The target is TrbM, a protein from Pseudomonadaceae; the sequence shown may be just one domain of it.

Target: MKLNKLLTSIWLGTLLVASVPAHAKDPCKTVLCMWGKLKGAGTVDNCDSAVSDYFDIIKKKKGKIRWSATADARQDFLDSCPAADSDKTKQINNKFGKLRG

Starting antibody Fv: VH: EVQLQESGPSLVKPSQTLSLTCSVTGDSVTNSYWSWIRKFPGNKLEYMGYIRLAGNADYHPSLKSRISITRDTSKNQYYLQLNSVTTEDTATYYCASREDLVWGAGTTVTVSS VL: DIVLTQSPATLSVTPGDSVSLSCRASQSVDDDLHWYQQKSHESPRLLIKYASTLESGIPSRFSGSGSGTDFTLSINSVETEDFGMYFCQQDDDSLETFGGGTKLEIK

A model of the two together, with the target as the first chain:
């Protein structure tokens, strides 16, 4: 009795990535993307997640957003990029650090 | 519980550098933001600046050219340097936790010949 | 710079009186305004944080109200230990500023 080779037609249609890793934050890409946003020039392609990483940093106390603390945390994130010029990260954060995005 | 204590000279001559130390207990100096604030004669308060988590600092614009805030993580201390002082710099100097709103007792510094 | 204007500059009262101290900001600071008491030769003592939240260990006769630009510290039935300087602080902006203070003194 030879088994029919029916297994060859069941493919890939359910290759669900069951364990996609959480998005890893890249502060250097965020600096580049946010600098581009600040200047309104250059290429900002593929910046959606890097920009969201910045604006999703929110500090709350007693259920309310604390914008000075939020700006502090956002500045620290930009400054965690070793290659970043601190004058540029300060300019980015002066413009955007207290915005909802 | 966070506690802060200022130390340094009580008298500094004009044109010299004022150097103060804040000793922090109850938290690591690397785990928070730490401020220097001064109170002038007449009770006016001025926020001088603060040191951030990575050790870089932000300063009041009027002081930016002559102020430095630094830290020593091994001693759990942070420091104020104010260059080229004048009699206008006579004040009580406080260290403070920026996030916890806790202040030291202050140290009075007189700038006089 | 956000200017905080406190009034009155001096308030003379008898123990048992109820009082209100004003702090007004030159622009909105939301509720990022804090109240301190400072007695002579002591560190400032936080009374009220975020406009209306009583700090742990502060007597319930102290209360704070307001948001935006107009803030009030109230002391219900002043006690003898309450005399001293009171000032407000805003930290809505990274350049923090302070009010000029109100001296609460015995009449």
């Amino acid at each position: 009795m030879k088994l029919n080779k029916l297994l060859t037609s069941i493919w890939l249609g359910t290759l669900l990535v069951a364990s996609v890793p959480a998005h890893a934050k890249d502060p250097c890409k965020t600096v580049l993307c946010m600098w581009g946003k600040l200047k309104g020039a250059g290429t900002v392609d593929n910046c959606d997640s890097a920009v969201s990483d910045y604006f999703d940093i929110i500090k709350k106390k007693k259920g309310k957003i604390r914008w000075s603390a939020t700006a502090d945390a956002r500045q620290d994130f930009l400054d965690s990029c070793p290659a970043a010029d601190s004058d540029k990260t300060k300019q980015i954060n002066n413009k955007f650090g207290k915005l909802r995005g | 519980e966070v506690q802060l204590q200022e130390s340094g000279p009580s008298l500094v001559k004009p044109s010299q550098t004022l150097s103060l130390t804040c000793s922090v207990t109850g938290d690591s100096v690397t785990n928070s933001y730490w401020s220097w604030i001064r109170k002038f004669p007449g009770n006016k308060l001025e926020y001088m600046g603060y040191i951030r988590l990575a050790g870089n600092a932000d300063y009041h614009p009027s002081l930016k050219s002559r102020i430095s805030i630094t830290r020593d993580t091994s001693k759990n201390q942070y420091y104020l340097q104010l260059n080229s002082v004048t009699t206008e710099d006579t004040a009580t100097y406080y260290c403070a936790s920026r996030e916890d709103l806790v202040w030291g007792a202050g140290t009075t510094v007189t700038v006089s010949s | 710079d956000i200017v905080l204007t406190q009034s009155p500059a001096t308030l003379s009262v008898t123990p048992g009186d109820s009082v209100s101290l004003s702090c007004r900001a030159s622009q909105s600071v939301d509720d990022d305004l804090h109240w301190y008491q400072q007695k002579s030769h002591e560190s400032p003592r936080l009374l009220i944080k975020y406009a209306s939240t009583l700090e742990s260990g502060i007597p319930s006769r102290f209360s704070g109200s307001g948001s935006g630009t107009d803030f009030t510290l109230s002391i219900n039935s002043v006690e003898t230990e309450d005399f001293g300087m009171y000032f407000c602080q805003q930290d809505d902006d990274s350049l923090e500023t302070f009010g000029g203070g109100t001296k609460l003194e015995i009449k």

The site combines an acidic helical face (D72, D76, D79) with basic loop residues (K61, K62, K64, R66, K98), and includes helical S68, Q75 and K90. Binder residues carry VH or VL and are numbered sequentially along each chain; unmarked residues are the target's. All structures and effects on binding here are computed, not measured. Each variant starts from the incumbent, the best design so far.

## Variant 1

What follows from Y to H at VH position 50, N to R at VH 56 and D to K at VL 93?

Prediction: The combination is strongly disfavored by the calculation. The original residues hydrogen-bond to D72 and D79 and pair with K98. No reliable pose emerges, so repulsion from K98 is only a plausible contributor.

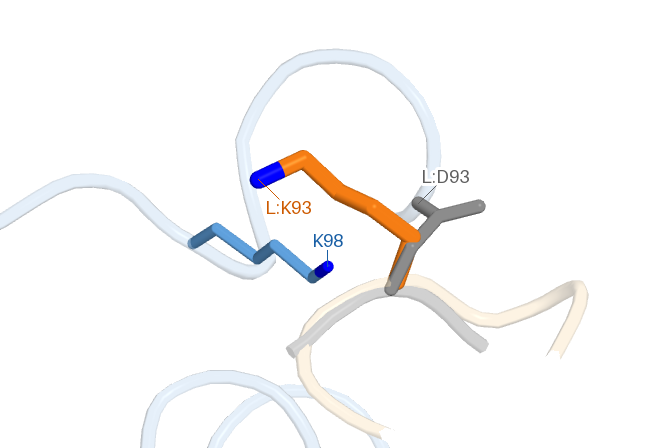
D (old, gray) to K (new, orange) at VL 93 near target K98 (blue), overlaid on the earlier pose. Dashes in these pictures mark polar contacts in a single prediction; the description keeps to bonds found in a majority of the models.

## Variant 2

How does N to S at VH position 56 fare?

Prediction: It is computed to be highly favorable and becomes the incumbent. Serine keeps the hydrogen bond to D79, while the backbones of VH L53 and VH A54 gain bonds to D76. The shorter side chain may let CDR-H2 settle against the helix, outweighing losses that include the VH R52 salt bridge to D76.

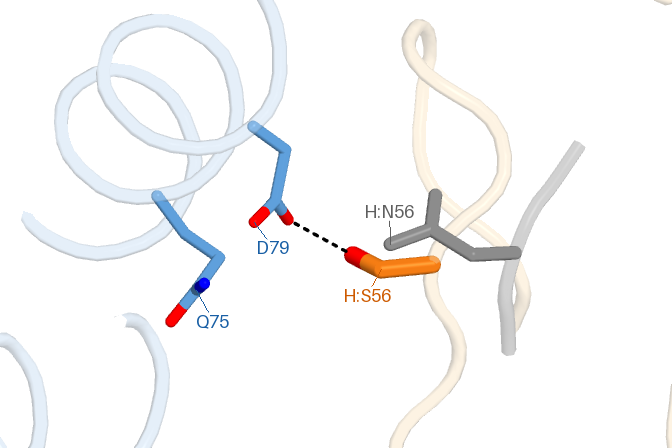
N to S at VH 56, with Q75 and D79.

## Variant 3

What about D to S at VL position 91 with D to Y at VL 92?

Prediction: This CDR-L3 pair is predicted to be helpful and is carried forward. VL S91 makes a backbone hydrogen bond to S68, and VL S94 gains a bond to K98. The tyrosine, like its predecessor, only grazes S68.

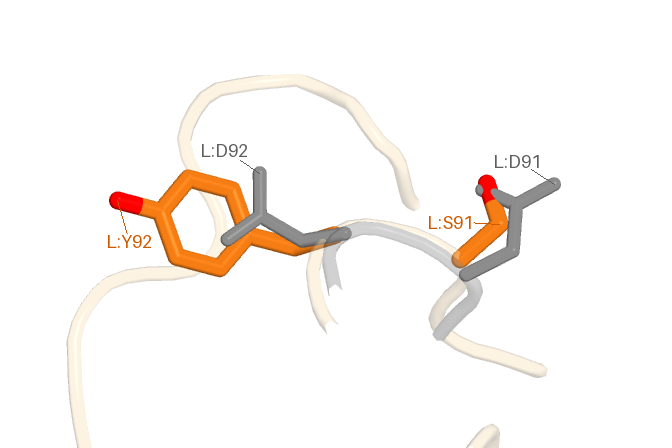
D to S at VL 91 and D to Y at VL 92.

## Variant 4

What if VH takes Y to K at position 50, A to R at 54 and R to Y at 98?

Prediction: The calculation strongly disfavors this set. VH K50 gains a salt bridge to D72, but VH Y98 gives one up. VH R54 rests against S80 instead of bonding to D76, suggesting that added positive charge cannot replace a good fit.

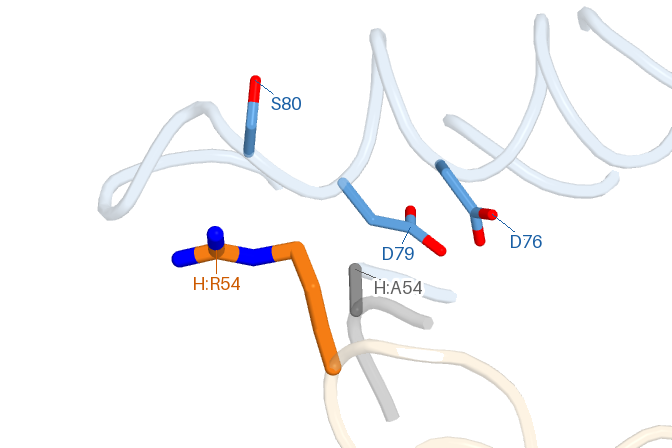
A to R at VH 54, with D76, D79 and S80.

## Variant 5

How do R to K at VH position 98, D to S at VL 31 and T to P at VL 53 fare?

Prediction: They are computed to be unfavorable. No replacement holds a steady contact, so CDR-H3 loses its salt bridge to D72, VL 31 its bridges to K62, K64 and R66, and VL 53 its hydrogen bond to K62.

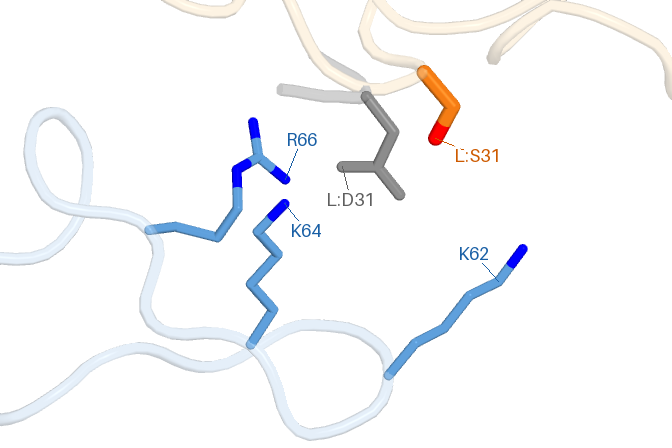
D to S at VL 31, with K62, K64 and R66.

## Variant 6

What comes of A to S at VH position 54 and S to D at VL 91?

Prediction: The pair is predicted to be very harmful. Both keep their backbone bonds, and serine adds a bond to D76. Elsewhere, VH R52 loses packing against D72 and VL D31 its bridge to K62, but the contacts hardly explain so large a decline.

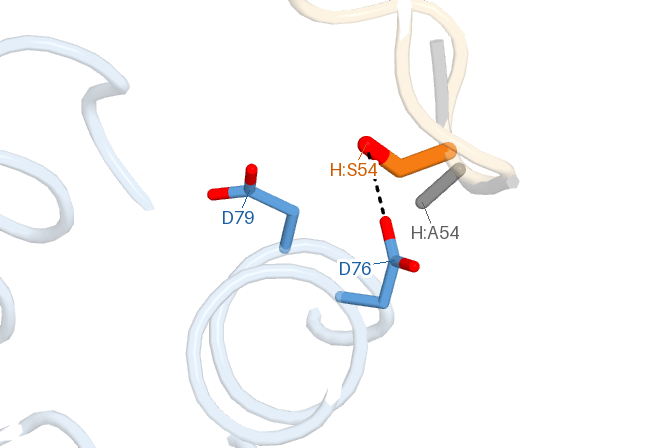
A to S at VH 54, with D76 and D79.

## Variant 7

What about R to G at VH position 52, S to K at VH 56 and S to V at VL 94?

Prediction: This is computed to be highly unfavorable. The variant cannot be placed reliably. Glycine removes the side chain lying across D72, Q75 and D76, and valine lacks the hydroxyl that bonds to K98; either could contribute.

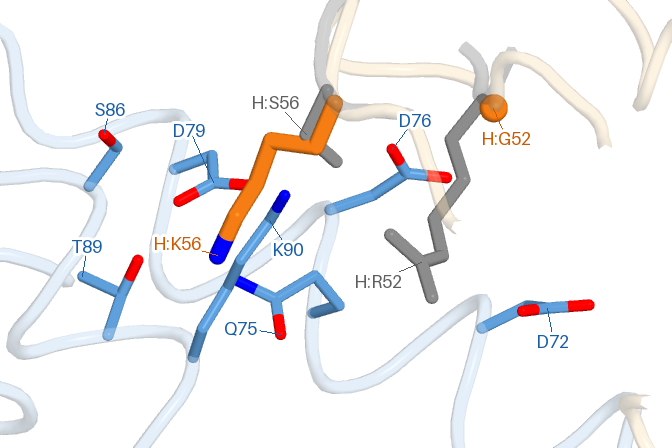
R to G at VH 52 and S to K at VH 56, overlaid on the earlier pose near D72, D76 and D79.

## Variant 8

What does S to N at VH position 56 do now?

Prediction: The reversal is strongly disfavored by the calculation. Asparagine still bonds to D79, but the backbone bonds from VH L53 and VH A54 to D76 disappear. This mirrors variant 2, suggesting that serine matters through the placement of its neighbors.

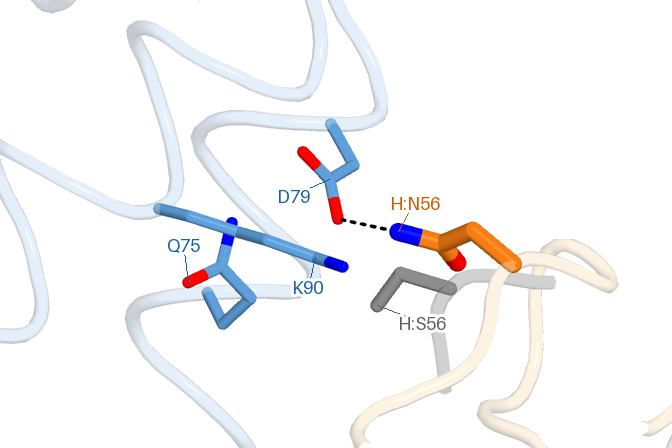
S to N at VH 56, with Q75, D79 and K90.

## Variant 9

What follows from L to K at VH position 53, Y to F at VL 50 and S to D at VL 52?

Prediction: The set is favored by the calculation and becomes the incumbent. In CDR-L2, VL D52 turns a hydrogen bond with K62 into a salt bridge, plausibly suiting this basic loop. VL F50 preserves the ring's packing against K61, K62 and R66, while VH K53 keeps the backbone bond to D76.

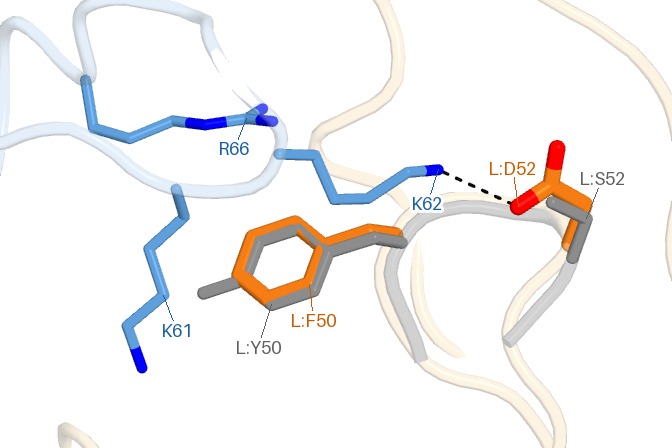
Y to F at VL 50 and S to D at VL 52, with K61, K62 and R66.

## Variant 10

How does Y to D at VH position 33 fare?

Prediction: It is predicted to be harmful. The CDR-H1 tyrosine lies against D72 and D76 and hydrogen-bonds to D76. Aspartate instead puts negative charge beside both, probably repelling them.

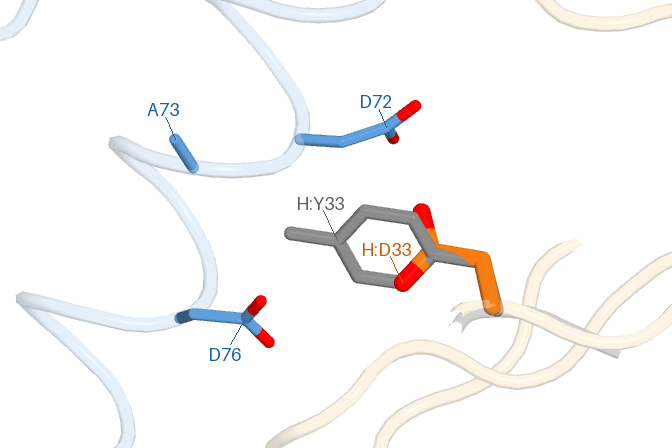
Y to D at VH 33, with D72, A73 and D76.

## Variant 11

And Y to I at VH position 33?

Prediction: This change is predicted to be harmless, without a clear gain, so the incumbent stays. Isoleucine touches D72 but loses the D76 contacts. An uncharged, bulky side chain apparently suffices here.

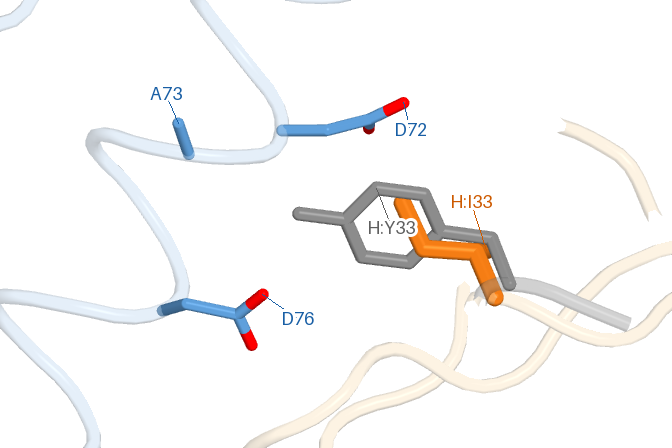
Y to I at VH 33, with D72, A73 and D76.

## Variant 12

What if VL takes D to V at position 32 and S to A at 94?

Prediction: The calculation strongly disfavors the pair. Valine touches R66 but cannot form aspartate's salt bridge. Alanine bonds to S68 through its backbone but loses K98. Nonpolar groups seem poor substitutes beside these charged partners.

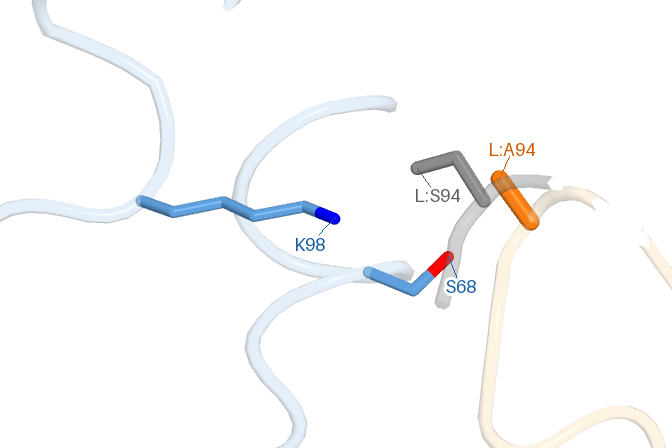
S to A at VL 94, with S68 and K98.

## Variant 13

What comes of S to I at VH position 56, T to N at VL 53 and Y to R at VL 92?

Prediction: They are computed to be highly unfavorable. Isoleucine trades the D79 bond for contact with S86, and CDR-H2 loses its backbone bonds to D76. Arginine reaches W67 but brings positive charge near K98; VL 53 stays peripheral.

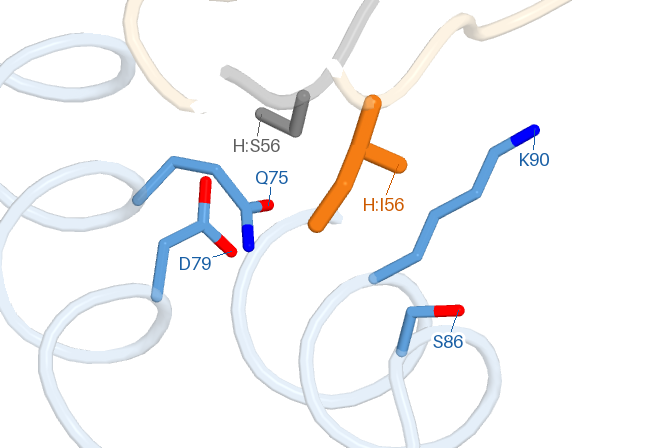
S to I at VH 56, with D79 and S86.

## Variant 14

How about Y to F at VH position 50, R to W at VH 98 and D to N at VL 31?

Prediction: This set is predicted to be very harmful. Without a dependable pose, the explanation is tentative: it removes a hydroxyl and a positive charge that engage D72, plus the negative charge facing the basic loop.

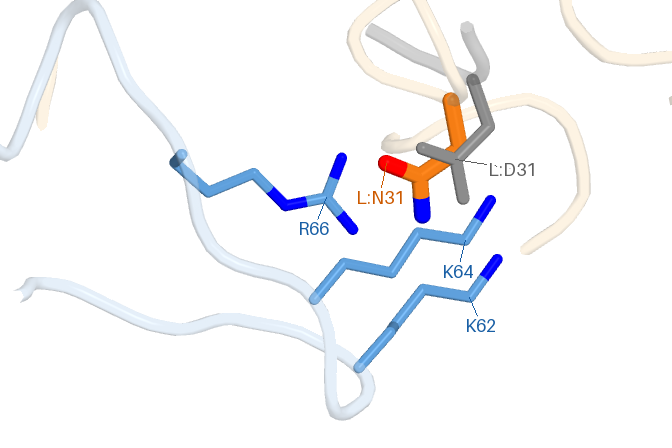
D to N at VL 31, overlaid on the earlier pose near K62, K64 and R66.

## Variant 15

What if VH takes R to G at position 52 and S to D at 56?

Prediction: The pair is strongly disfavored by the calculation. Glycine gives up arginine's packing and its bridge to D72, while aspartate sets like charge beside D79. VH Y50 also loses hold of D72.

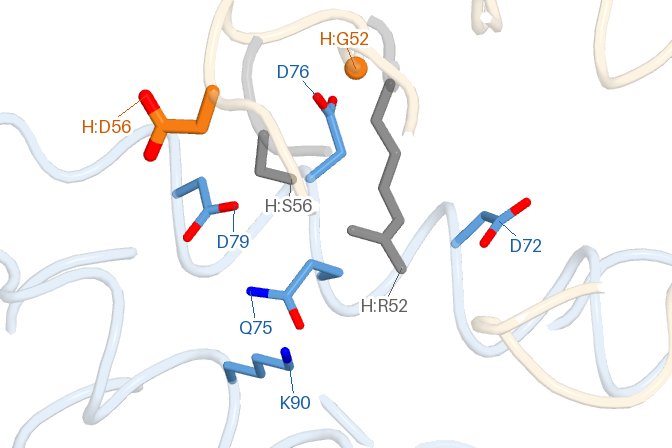
R to G at VH 52 and S to D at VH 56, with D72, D76 and D79.

## Variant 16

What follows from K to L at VH position 53, S to G at VH 56 and Y to D at VL 92?

Prediction: Together they are computed to be highly unfavorable. Leucine keeps the D76 backbone bond and aspartate makes little contact, but glycine loses D79, and VH R52 shifts its salt bridge from D72 to D79. Smallness alone may not suffice at VH 56.

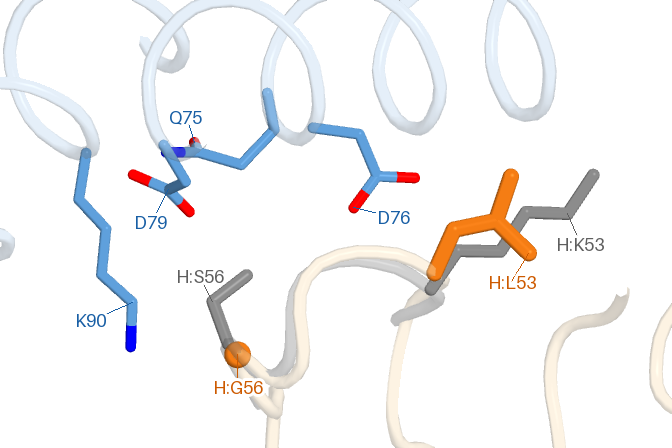
K to L at VH 53 and S to G at VH 56, with D76 and D79.

## Variant 17

How do R to Y at VH position 52, R to K at VH 98 and S to T at VL 94 fare?

Prediction: They are predicted to be very harmful. Tyrosine touches D72 and Q75 but cannot form a salt bridge. Lysine still pairs with D72 but loses S68, and threonine makes neither of serine's hydrogen bonds to S68 and K98.

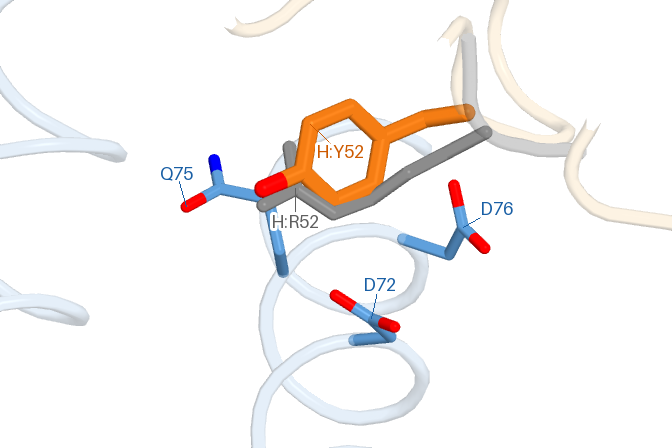
R to Y at VH 52, with D72, Q75 and D76.

## Variant 18

What about Y to K at VH position 50, D to Y at VL 31 and F to A at VL 50?

Prediction: The calculation strongly disfavors them. The pose shifts, leaving lysine without a steady partner. Tyrosine bonds to K64 but forfeits aspartate's salt bridges, and alanine only brushes the loop that the ring covers.

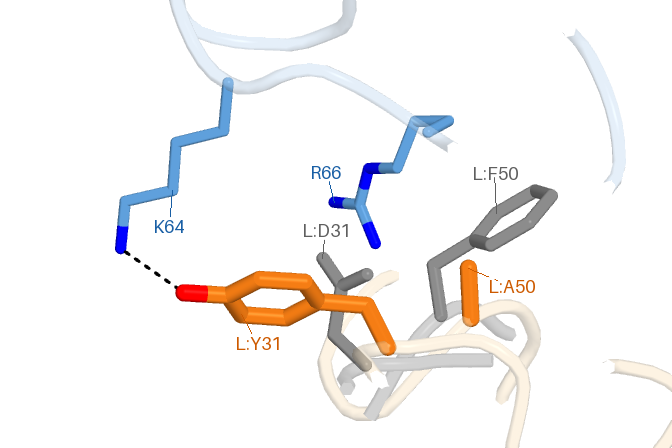
D to Y at VL 31 and F to A at VL 50 near K64 and R66, with the old binder overlaid on the new pose.

## What the target wants

The overall best is variant 9, which retains the changes of variants 2 and 3 and is computed to be far more favorable than the start.

Final design: VH: EVQLQESGPSLVKPSQTLSLTCSVTGDSVTNSYWSWIRKFPGNKLEYMGYIRKAGSADYHPSLKSRISITRDTSKNQYYLQLNSVTTEDTATYYCASREDLVWGAGTTVTVSS VL: DIVLTQSPATLSVTPGDSVSLSCRASQSVDDDLHWYQQKSHESPRLLIKFADTLESGIPSRFSGSGSGTDFTLSINSVETEDFGMYFCQQSYDSLETFGGGTKLEIK

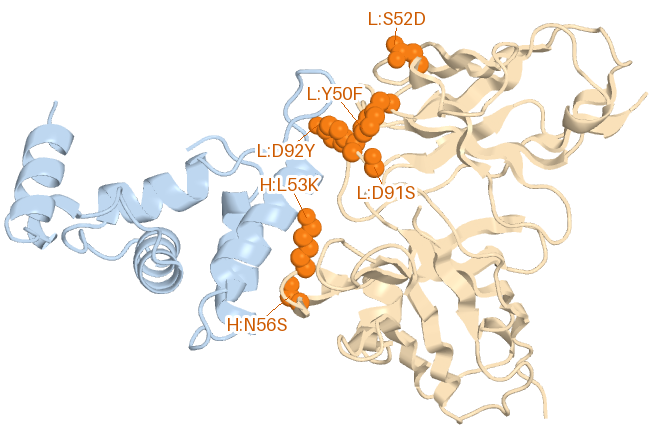
The final complex, with the target pale blue, the binder pale orange and side chains differing from the start as orange spheres.

On the acidic helix, the predictions favor VH Y50, VH R52 and VH R98 around D72, with a bulky, uncharged residue, tyrosine or isoleucine, at VH 33. The clearest isolated preference is serine at VH 56, which bonds to D79 and apparently lets the neighboring backbone reach D76.

On the basic surface, they favor aspartates at VL 31, 32 and 52 and an aromatic ring at VL 50. VL D93 and VL S94 engage K98, and VH D58 pairs with K90. Apart from VH 33 and 56, these preferences rest on modelled contacts and combined changes.

The predictions argue against placing like charges together, enlarging VH 56, or stripping away the partners of D72 and the basic loop.